# A nanobody against an arginine-rich helix and loop

One arginine on an exposed helix gives this site its character: it offers both a positive charge to pair with and a long side chain to pack against. It belongs to the HTH marR-type domain-containing protein from Nakamurella, whose domain family is best known for binding DNA. The binder is a nanobody. Structures and binding outcomes alike were computed here, never measured at the bench.

Target sequence: MGDAEDATVTAAAAALRELILAGEKYRQVASAHLGLDVGAAQAVSYLYSRGAMGQRDLGVLLGFNTSSITALVDRLERDRIARRLPHPTDRRRTVLQLTEDGRAAVDALGPWFVAAFDDIEPAAMPTVTAALSTIAENLRVQTQDMAARRPAKASGADGR

Starting nanobody: QVQLVETGGGLVQAGGSLRLSCATSGFTVSDFYMGWYRQAPGKERELVASIENLGITKYADSVKGRFTISRDNAKNTISLEMNSLKPDDTAVYYCNIVGYYYDDGDNWGQGTQVTVSS

Structure prediction before any mutation:
């Protein structure tokens, strides 16, 4: 491998690491602004970006067991951030959907999140979108692979 | 009443193109994570393309670069443009809400047959 290629990948990895750290901080501050803990804010983000989904599906995305996802969903309903509806194509299931109030709360934070793209040329946005999507998918695949391997002995958990 | 009606399938030569359409009623497609699935004879149904509420799309590796999913909110439809078709794309194609699991109780449309000849 050439030295220039190694340096390019190294710089990109450093930039990605900085982006992840900044994103974690943003999520902590944004969730506090909404009066939500980080897990609840992550749930709201999935519902906002992907749309309504089953409670079980949301639990899998968050890495929550059945009792944890139930408690989270109950809180979101109590606070009128989300509601349960019958699943449109499977009568045996329910979906969780953001309420109008829940969507409006996320929309109010939108300008702060969109500002992350300030100073990026509009013509570059399709390339940025494609790159971010590819990186996010690679991270999800790598994270799934890591979770399937045996964890360090301090945790005591078996790999899956 | 919830309905999913897939159209646009047919017989096409390898390298050809087709555009599938999914007409939906009984729910708003833009509220859900929607997708196109296919099922070849003797195989399990597989997700080949999906579109999120905010418009982010994902594709199976086998169709990436050849298929394009899109959504028309005014018509409450989703579509699948299929280019550079291969015999391995031969299947019945279905649209539905995307989830992690399915069973025989899910409400699926009849699908639309795509047959790609060599």
């Amino acid at each position: 491998m050439g030295d220039a290629e190694d340096a390019t990948v190294t710089a990109a990895a450093a930039a990605l690491r900085e982006l992840i750290l900044a994103g974690e901080k943003y999520r902590q501050v944004a969730s506090a602004h909404l009066g939500l803990d980080v897990g609840a804010a992550q749930a709201v983000s999935y519902l906002y970006s992907r749309g309504a989904m089953g409670q079980r599906d949301l639990g899998v995305l968050l890495g929550f067991n059945t009792s944890s996802i139930t408690a989270l969903v109950d809180r979101l309903e109590r606070d009128r951030i989300a509601r349960r509806l019958p699943h449109p194509t499977d009568r045996r299931r329910t979906v969780l959907q953001l309420t109008e109030d829940g969507r409006a709360a996320v929309d109010a934070l939108g300008p702060w999140f969109v500002a992350a793209f300030d100073d990026i040329e509009p013509a570059a946005m399709p390339t940025v979108t494609a790159a971010l999507s590819t990186i996010a998918e690679n991270l999800r695949v790598q994270t799934q692979d890591m979770a399937a391997r045996r964890p360090a002995k301090a945790s005591g958990a078996d790999g899956r | 009443q919830v309905q999913l009606v897939e159209t646009g399938g047919g017989l096409v030569q390898a390298g050809g193109s087709l555009r599938l359409s999914c007409a939906t009623s009984g729910f708003t497609v833009s509220d859900f994570y929607m997708g196109w699935y296919r099922q070849a004879p003797g195989k399990e149904r597989e997700l080949v393309a999906s579109i999120e509420n905010l418009g982010i799309t994902k594709y199976a590796d086998s169709v990436k670069g050849r298929f394009t999913i899109s959504r028309d909110n005014a018509k409450n439809t989703i579509s699948l443009e299929m280019n550079s078709l291969k015999p391995d794309d031969t299947a019945v194609y279905y649209c539905n809400i995307v989830g992690y699991y399915y069973d025989d109780g899910d409400n699926w449309g009849q699908g639309t047959q795509v047959t790609v000849s060599s």

Residues are numbered sequentially along each chain shown, not by an antibody scheme. The distinctive arginine is target R50. More positive charge surrounds it, from R56, R103 and R140 on helices and R91, R92 and R93 in a loop. Beside that loop, target H87, P88 and T89 form a less charged patch.

In the starting model, binder E52 made a salt bridge with R50, while neighbouring N53 and L54 lay along target S49. Binder F27, F32 and I97 packed against P88, and Y100 reached target D57, V60 and L61.

## The edge at A52 and P88

Step 1 combined two mutations, D to W at position 31 in CDR1 and I to M at position 97 in CDR3. D31 had a backbone-to-backbone hydrogen bond with target A52; I97 packed on H87 and P88. The pair was predicted to bind more weakly, so the starting design remained the running best. The model gave no dependable placement for either new side chain. The bulk of tryptophan may have been hard to fit, but the two effects cannot be separated.

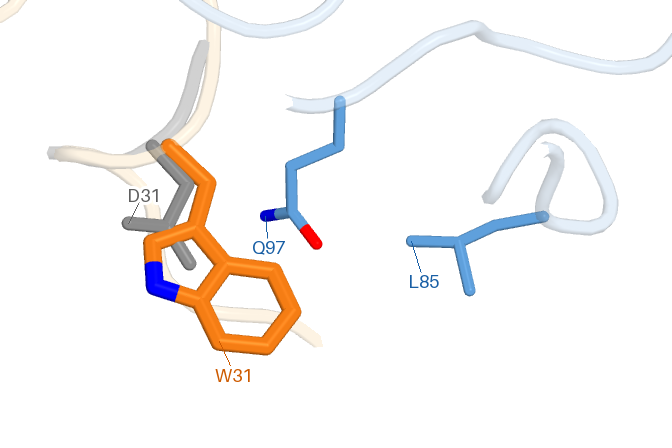
D to W at position 31, laid onto the earlier design's pose near target L85 and Q97; the old side chain is gray, the new one orange and the target's residues blue. Each close-up shows one of several predicted models, with close polar atoms joined by dashes; the text follows the consensus of the predictions, so the two can differ.

## CDR2 and CDR3 around R50

Step 2 shortened one CDR2 side chain and replaced its neighbour: E to D at position 52 and N to S at position 53. E52 held R50 by a salt bridge, and N53 packed on R50 and G51 with backbone hydrogen bonds to S49 and R50. Predicted binding was weaker, and the running best was unchanged. New contacts could not be read reliably. The shorter acid may have reached R50 less well, though serine's share is unknown.

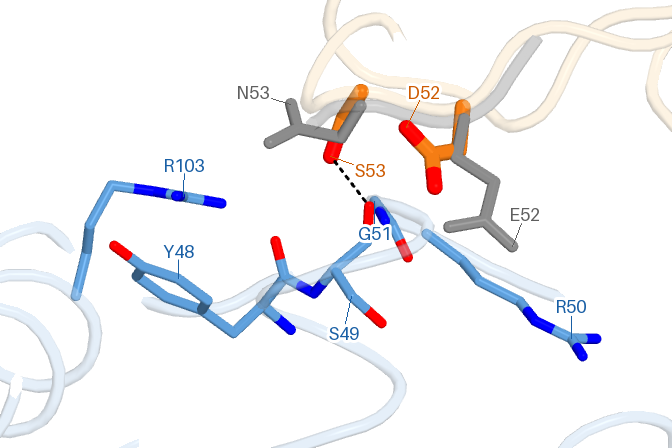
E to D at position 52 and N to S at position 53, near target Y48, S49, R50, G51 and R103.

Step 3 turned to CDR3, with G to S at position 99 and D to L at position 103. Both old residues were peripheral, G99 grazing target D57 and D103 grazing R92. The modelled interface deteriorated, and neither mutation was kept. The variant's placement was too uncertain to interpret. Losing a negative charge near R92 is one possible cost.

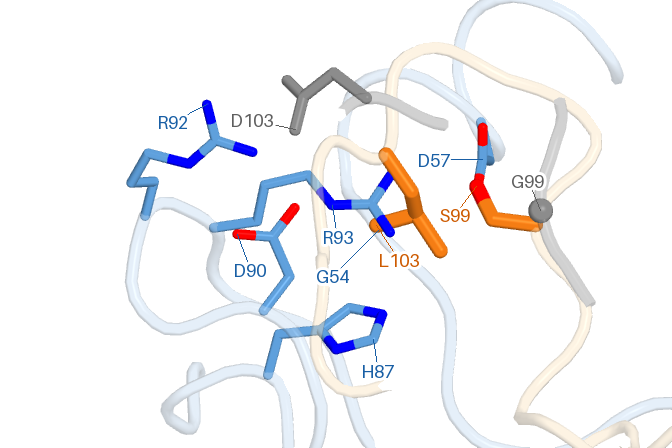
D to L at position 103 and G to S at position 99, laid onto the earlier design's pose near target G54, D57, H87, D90, R92 and R93.

Step 4 paired L to T at position 54 in CDR2 with D to R at position 103 in CDR3. L54 packed on target Y48 and S49 and shared a backbone-to-backbone hydrogen bond with S49; D103 had only its slight contact with R92. This variant, too, was predicted to bind more weakly and was set aside. Its contacts were unresolved. Placing a positive charge near R92 may have hurt, but so may the loss of leucine's hydrophobic surface.

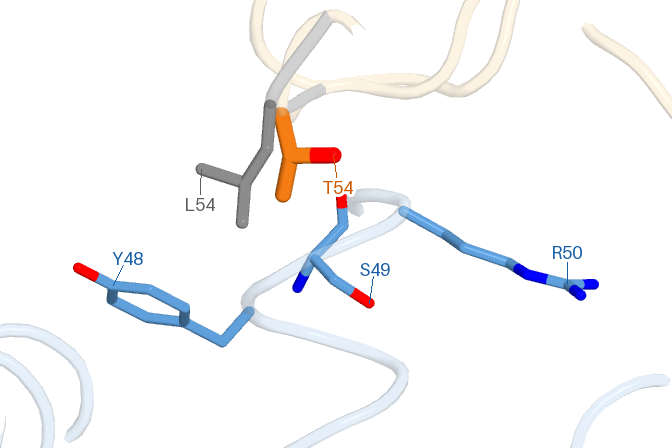
L to T at position 54, laid onto the earlier design's pose near target Y48, S49 and R50.

Step 5 made one mutation, N to R at position 53. N53 packed on R50 and G51, with backbone hydrogen bonds to S49 and R50. Predicted binding was far stronger, and this variant became the running best. R53 kept both backbone hydrogen bonds and the packing on G51, while its side chain added a hydrogen bond to the backbone of Y48. That added bond likely helped, even with the like charge of target R103 close by.

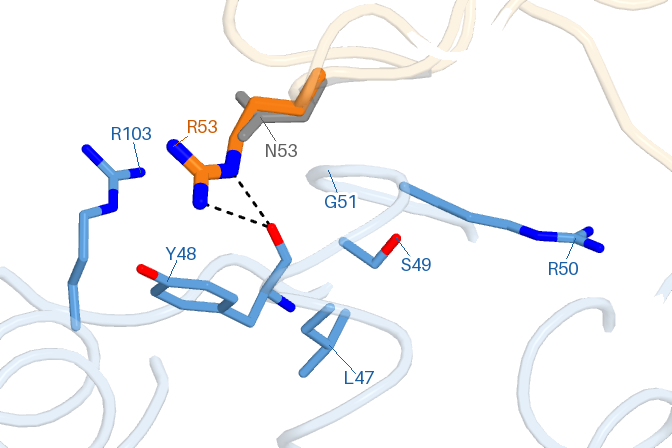
N to R at position 53, near target L47, Y48, S49, R50, G51 and R103.

Step 6 changed R to I at position 53 and Y to G at position 100. R53 had the contacts just described; Y100 in CDR3 packed on D57 and V60 and made a backbone hydrogen bond to D57. The modelled interface deteriorated, leaving the running best in place. I53 packed on R50 and G51 but lost the hydrogen bonds to Y48 and R50, and G100 only brushed D57 and D90. Isoleucine cannot replace arginine's side-chain hydrogen bond, though removing the tyrosine ring may have mattered as much.

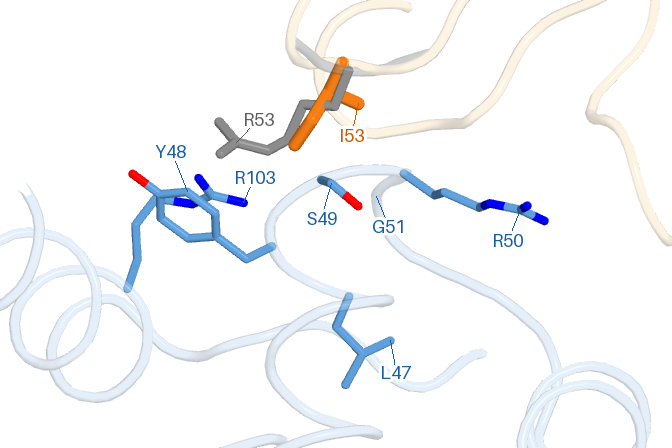
R to I at position 53, near target L47, Y48, S49, R50, G51 and R103.

## CDR1 and CDR3 from P88 to R93

Step 7 tested F to D at position 27 in CDR1, where the phenylalanine packed on P88. The variant was predicted to bind more weakly and was not carried forward. D27 had no lasting target contact. Binder V2 and T28 picked up contacts with P88, but N96 lost its hydrogen bond to T89. A charged side chain is probably a poor substitute for an aromatic ring beside proline.

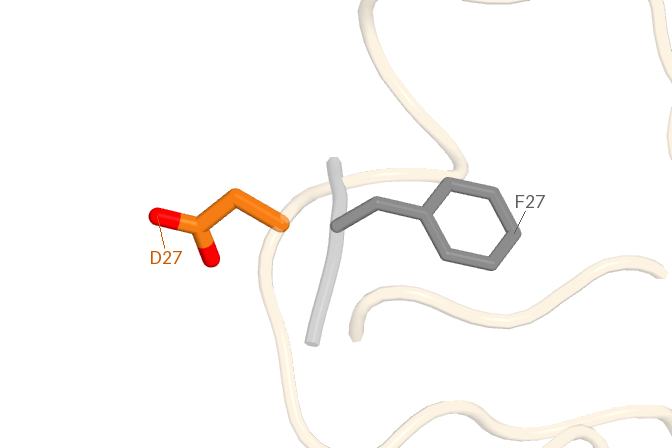
F to D at position 27, with the old binder laid onto the new pose; no target residue is close enough to be drawn.

Step 8 combined E to H at position 52 with Y to E at position 101. E52 made a salt bridge with R50 and a hydrogen bond to S49; Y101 in CDR3 packed on R56 and made a backbone hydrogen bond to R93. Predicted binding weakened, and the running best stood. H52 still packed on R50 but lost the salt bridge and the S49 bond. E101 kept its predecessor's contacts, now with the like charge of D57 nearby. Losing the acid opposite R50 is a plausible cause, not an isolated one.

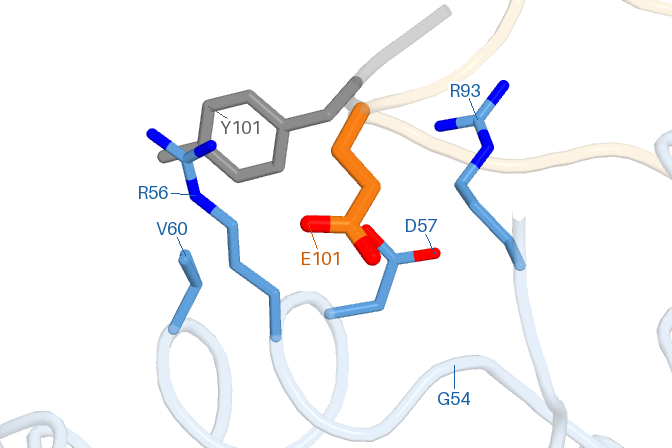
Y to E at position 101, near target G54, R56, D57, V60 and R93.

Step 9 introduced N to H at position 107, late in CDR3, where the asparagine packed on T89. Predicted binding was essentially unchanged, and the running best was retained. H107 preserved the packing and showed a backbone-to-backbone hydrogen bond with T89, which fits the neutral result.

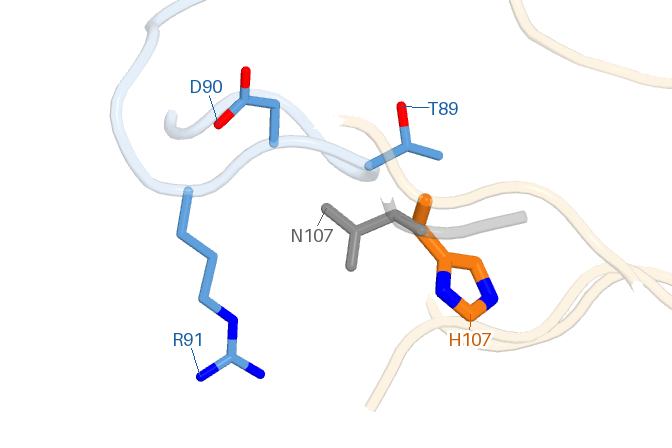
N to H at position 107, near target T89, D90 and R91.

Step 10 lengthened an acid, D to E at position 106. D106 sat close to target D90, a residue of like charge. The outcome was again level, and aspartate stayed in the running best. E106 also packed on D90, and binder N96 gained packing on T89. Keeping the same charge may explain the small effect.

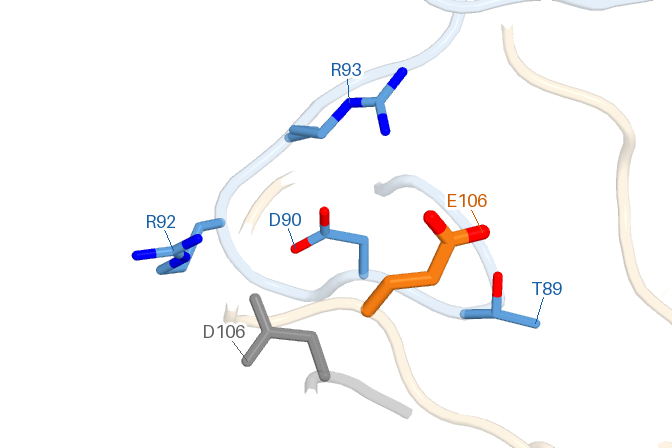
D to E at position 106, near target T89, D90, R92 and R93.

Step 11 joined F to S at position 27 and Y to K at position 101. F27 packed on P88, while Y101 packed on R56 and bonded to R93 through its backbone. The modelled interface deteriorated, and neither change was adopted. S27 had no steady contact and K101 only grazed R93, despite a new salt bridge from D106 to R93 and a backbone hydrogen bond from N107 to T89. Serine's loss of hydrophobic packing on P88 probably contributed.

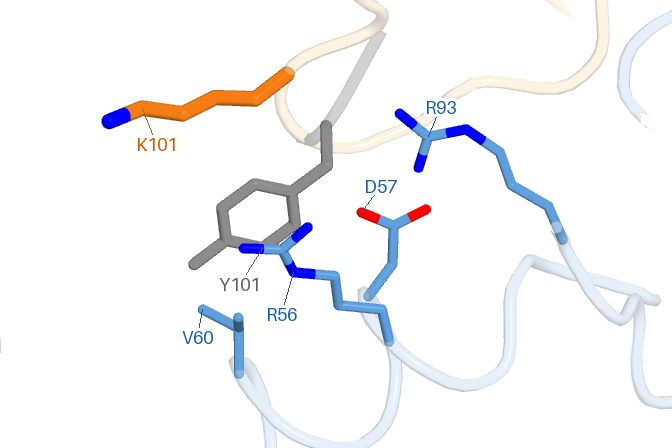
Y to K at position 101, near target R56, D57, V60 and R93.

Step 12 changed Y to G at position 101 and G to Y at position 105. Y101 had its packing on R56 and backbone hydrogen bond to R93; G105 had no steady target contact. Together the mutations were predicted to bind more tightly, and the pair entered the running best. G101 touched nothing consistently, but Y105 packed on H87, T89, D90 and R93. Y100 also gained packing and a hydrogen bond with R50, while Y33 lost its packing there. The new aromatic surface at 105 likely helped, though neither mutation was tested alone.

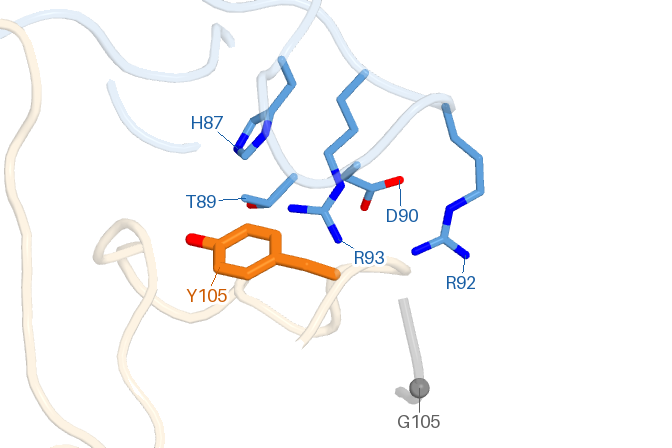
G to Y at position 105, with the old binder laid onto the new pose, near target H87, T89, D90, R92 and R93.

## Returning to P88, S49 and R50

Step 13 replaced I with H at position 97, where isoleucine packed on H87 and P88. Predicted binding was far weaker, so isoleucine stayed. H97 still packed on P88 but no longer on H87. A more polar side chain probably suits this patch less well.

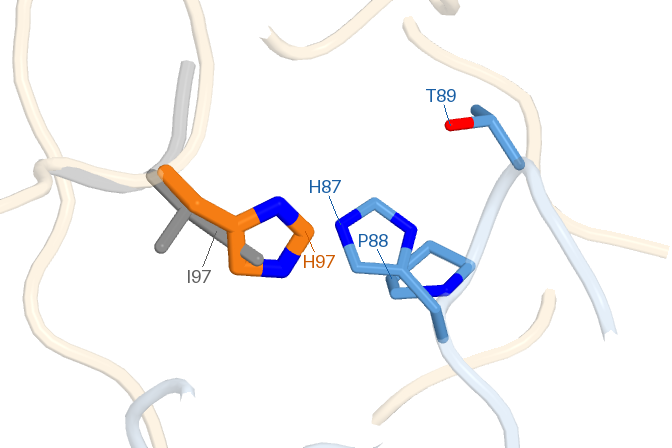
I to H at position 97, near target H87, P88 and T89.

Step 14 put R in place of L at position 54, which packed on Y48 and S49 and hydrogen-bonded to S49 backbone to backbone. The variant was predicted to bind far more weakly and was dropped. Surprisingly, R54 kept all of those contacts. Elsewhere, F27 lost P88 and N96 lost T89, while E52, Y100 and Y102 gained contacts with S49, M53 and D57. The local contacts do not explain so large a drop.

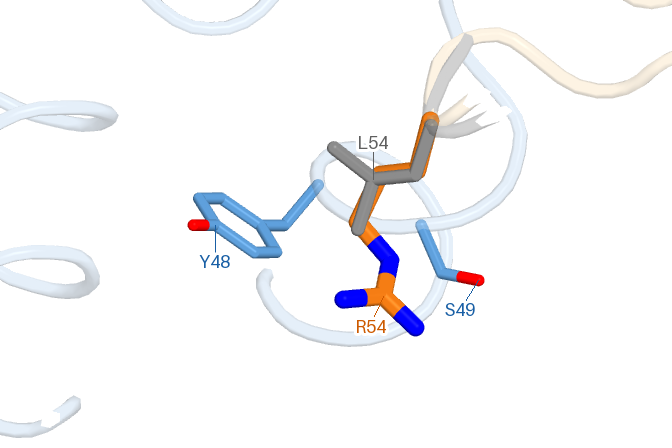
L to R at position 54, near target Y48 and S49.

Step 15 combined E to D at position 52 with Y to W at position 100. E52 packed on R50 and formed its salt bridge; Y100 packed on R50, D57 and L61, with hydrogen bonds to R50 and, through its backbone, D57. The modelled interface deteriorated greatly, and the running best held. D52 lost the salt bridge, and W100 kept the packing but neither hydrogen bond. The lost polar contacts with R50 offer a likely reason, with blame shared between the positions.

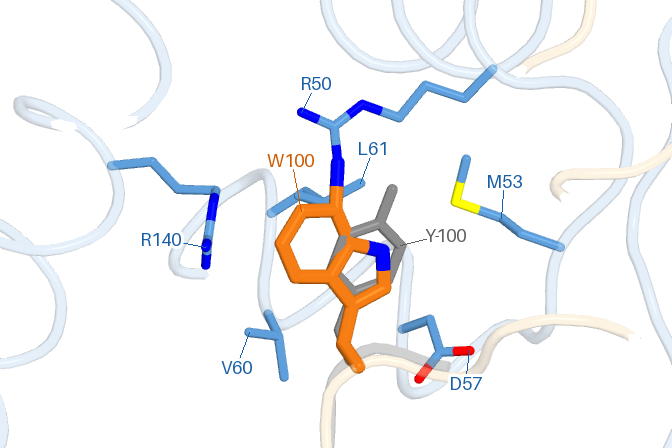
Y to W at position 100, near target R50, M53, D57, V60, L61 and R140.

Step 16 tried R to K at position 53 and N to L at position 107. R53 hydrogen-bonded to the backbone of Y48 and, through its own backbone, to S49 and R50; N107 packed on T89 and shared a backbone-to-backbone hydrogen bond with it. Predicted binding was far weaker, and neither mutation was kept. K53 packed on R50, G51 and R103 but lost all those hydrogen bonds; L107 kept only its packing. Positive charge alone evidently did not reproduce arginine's contacts, though leucine's part is unresolved.

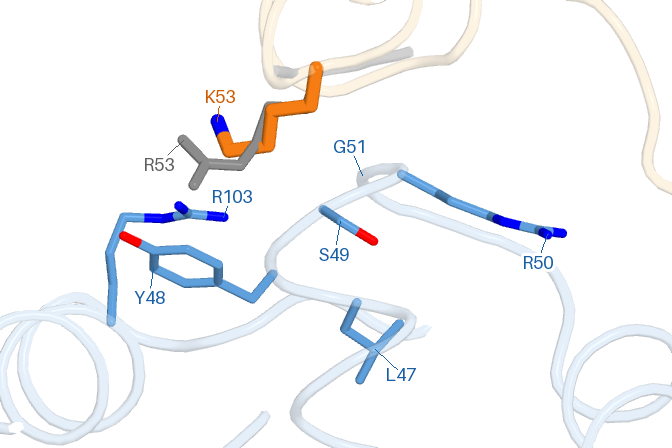
R to K at position 53, near target L47, Y48, S49, R50, G51 and R103.

## What this target wants from a binder

The best design overall was the one from step 12, carrying R53, G101 and Y105. It was predicted to bind far more tightly than the starting nanobody.

Final nanobody: QVQLVETGGGLVQAGGSLRLSCATSGFTVSDFYMGWYRQAPGKERELVASIERLGITKYADSVKGRFTISRDNAKNTISLEMNSLKPDDTAVYYCNIVGYGYDDYDNWGQGTQVTVSS

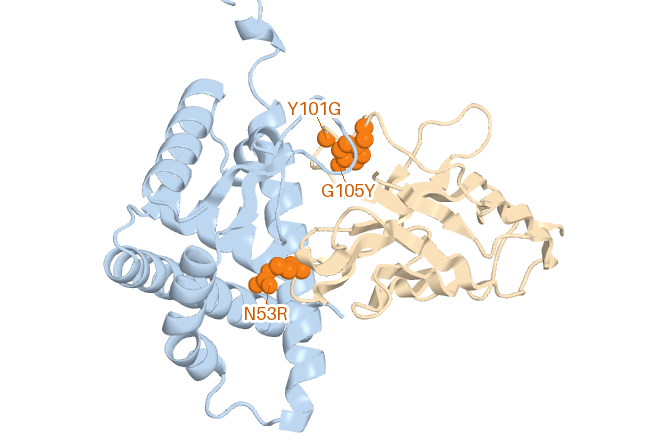
The whole final complex, with the target pale blue, the binder pale orange and the side chains that differ from the start shown as orange spheres.

Around R50, the predictions favor glutamate at binder position 52 and arginine at 53. The glutamate pairs with R50, but its replacements were only tested alongside other mutations. Arginine at 53 has firmer support: it was far better than asparagine when changed alone, and its side chain reaches the backbone of Y48. Isoleucine and lysine there both lost that bond, in paired tests. Leucine is favored at 54, where arginine alone was costly. Tyrosine at 100 combines packing with hydrogen bonding, although glycine and tryptophan were never isolated.

Near P88, the predictions favor an aromatic residue at 27 and a hydrophobic one at 97. Aspartate at 27 and histidine at 97 each weakened predicted binding on their own. Tyrosine at 105 appears useful across H87, T89, D90 and R93, but only in company with glycine at 101.

An acid at 106 suits the arginine-rich loop, where the final model pairs it with R91; aspartate and glutamate performed alike. Position 107 tolerated histidine. The evidence at 31, 99 and 103 comes only from paired changes and supports no firm rule.

What to avoid is polar or charged replacement of the hydrophobic contacts at 27, 54 and 97, and loss of the acid facing R50. Added positive charge is not ruled out on this arginine-rich surface, as position 53 shows, but the predictions favor it only where the side chain finds a specific partner.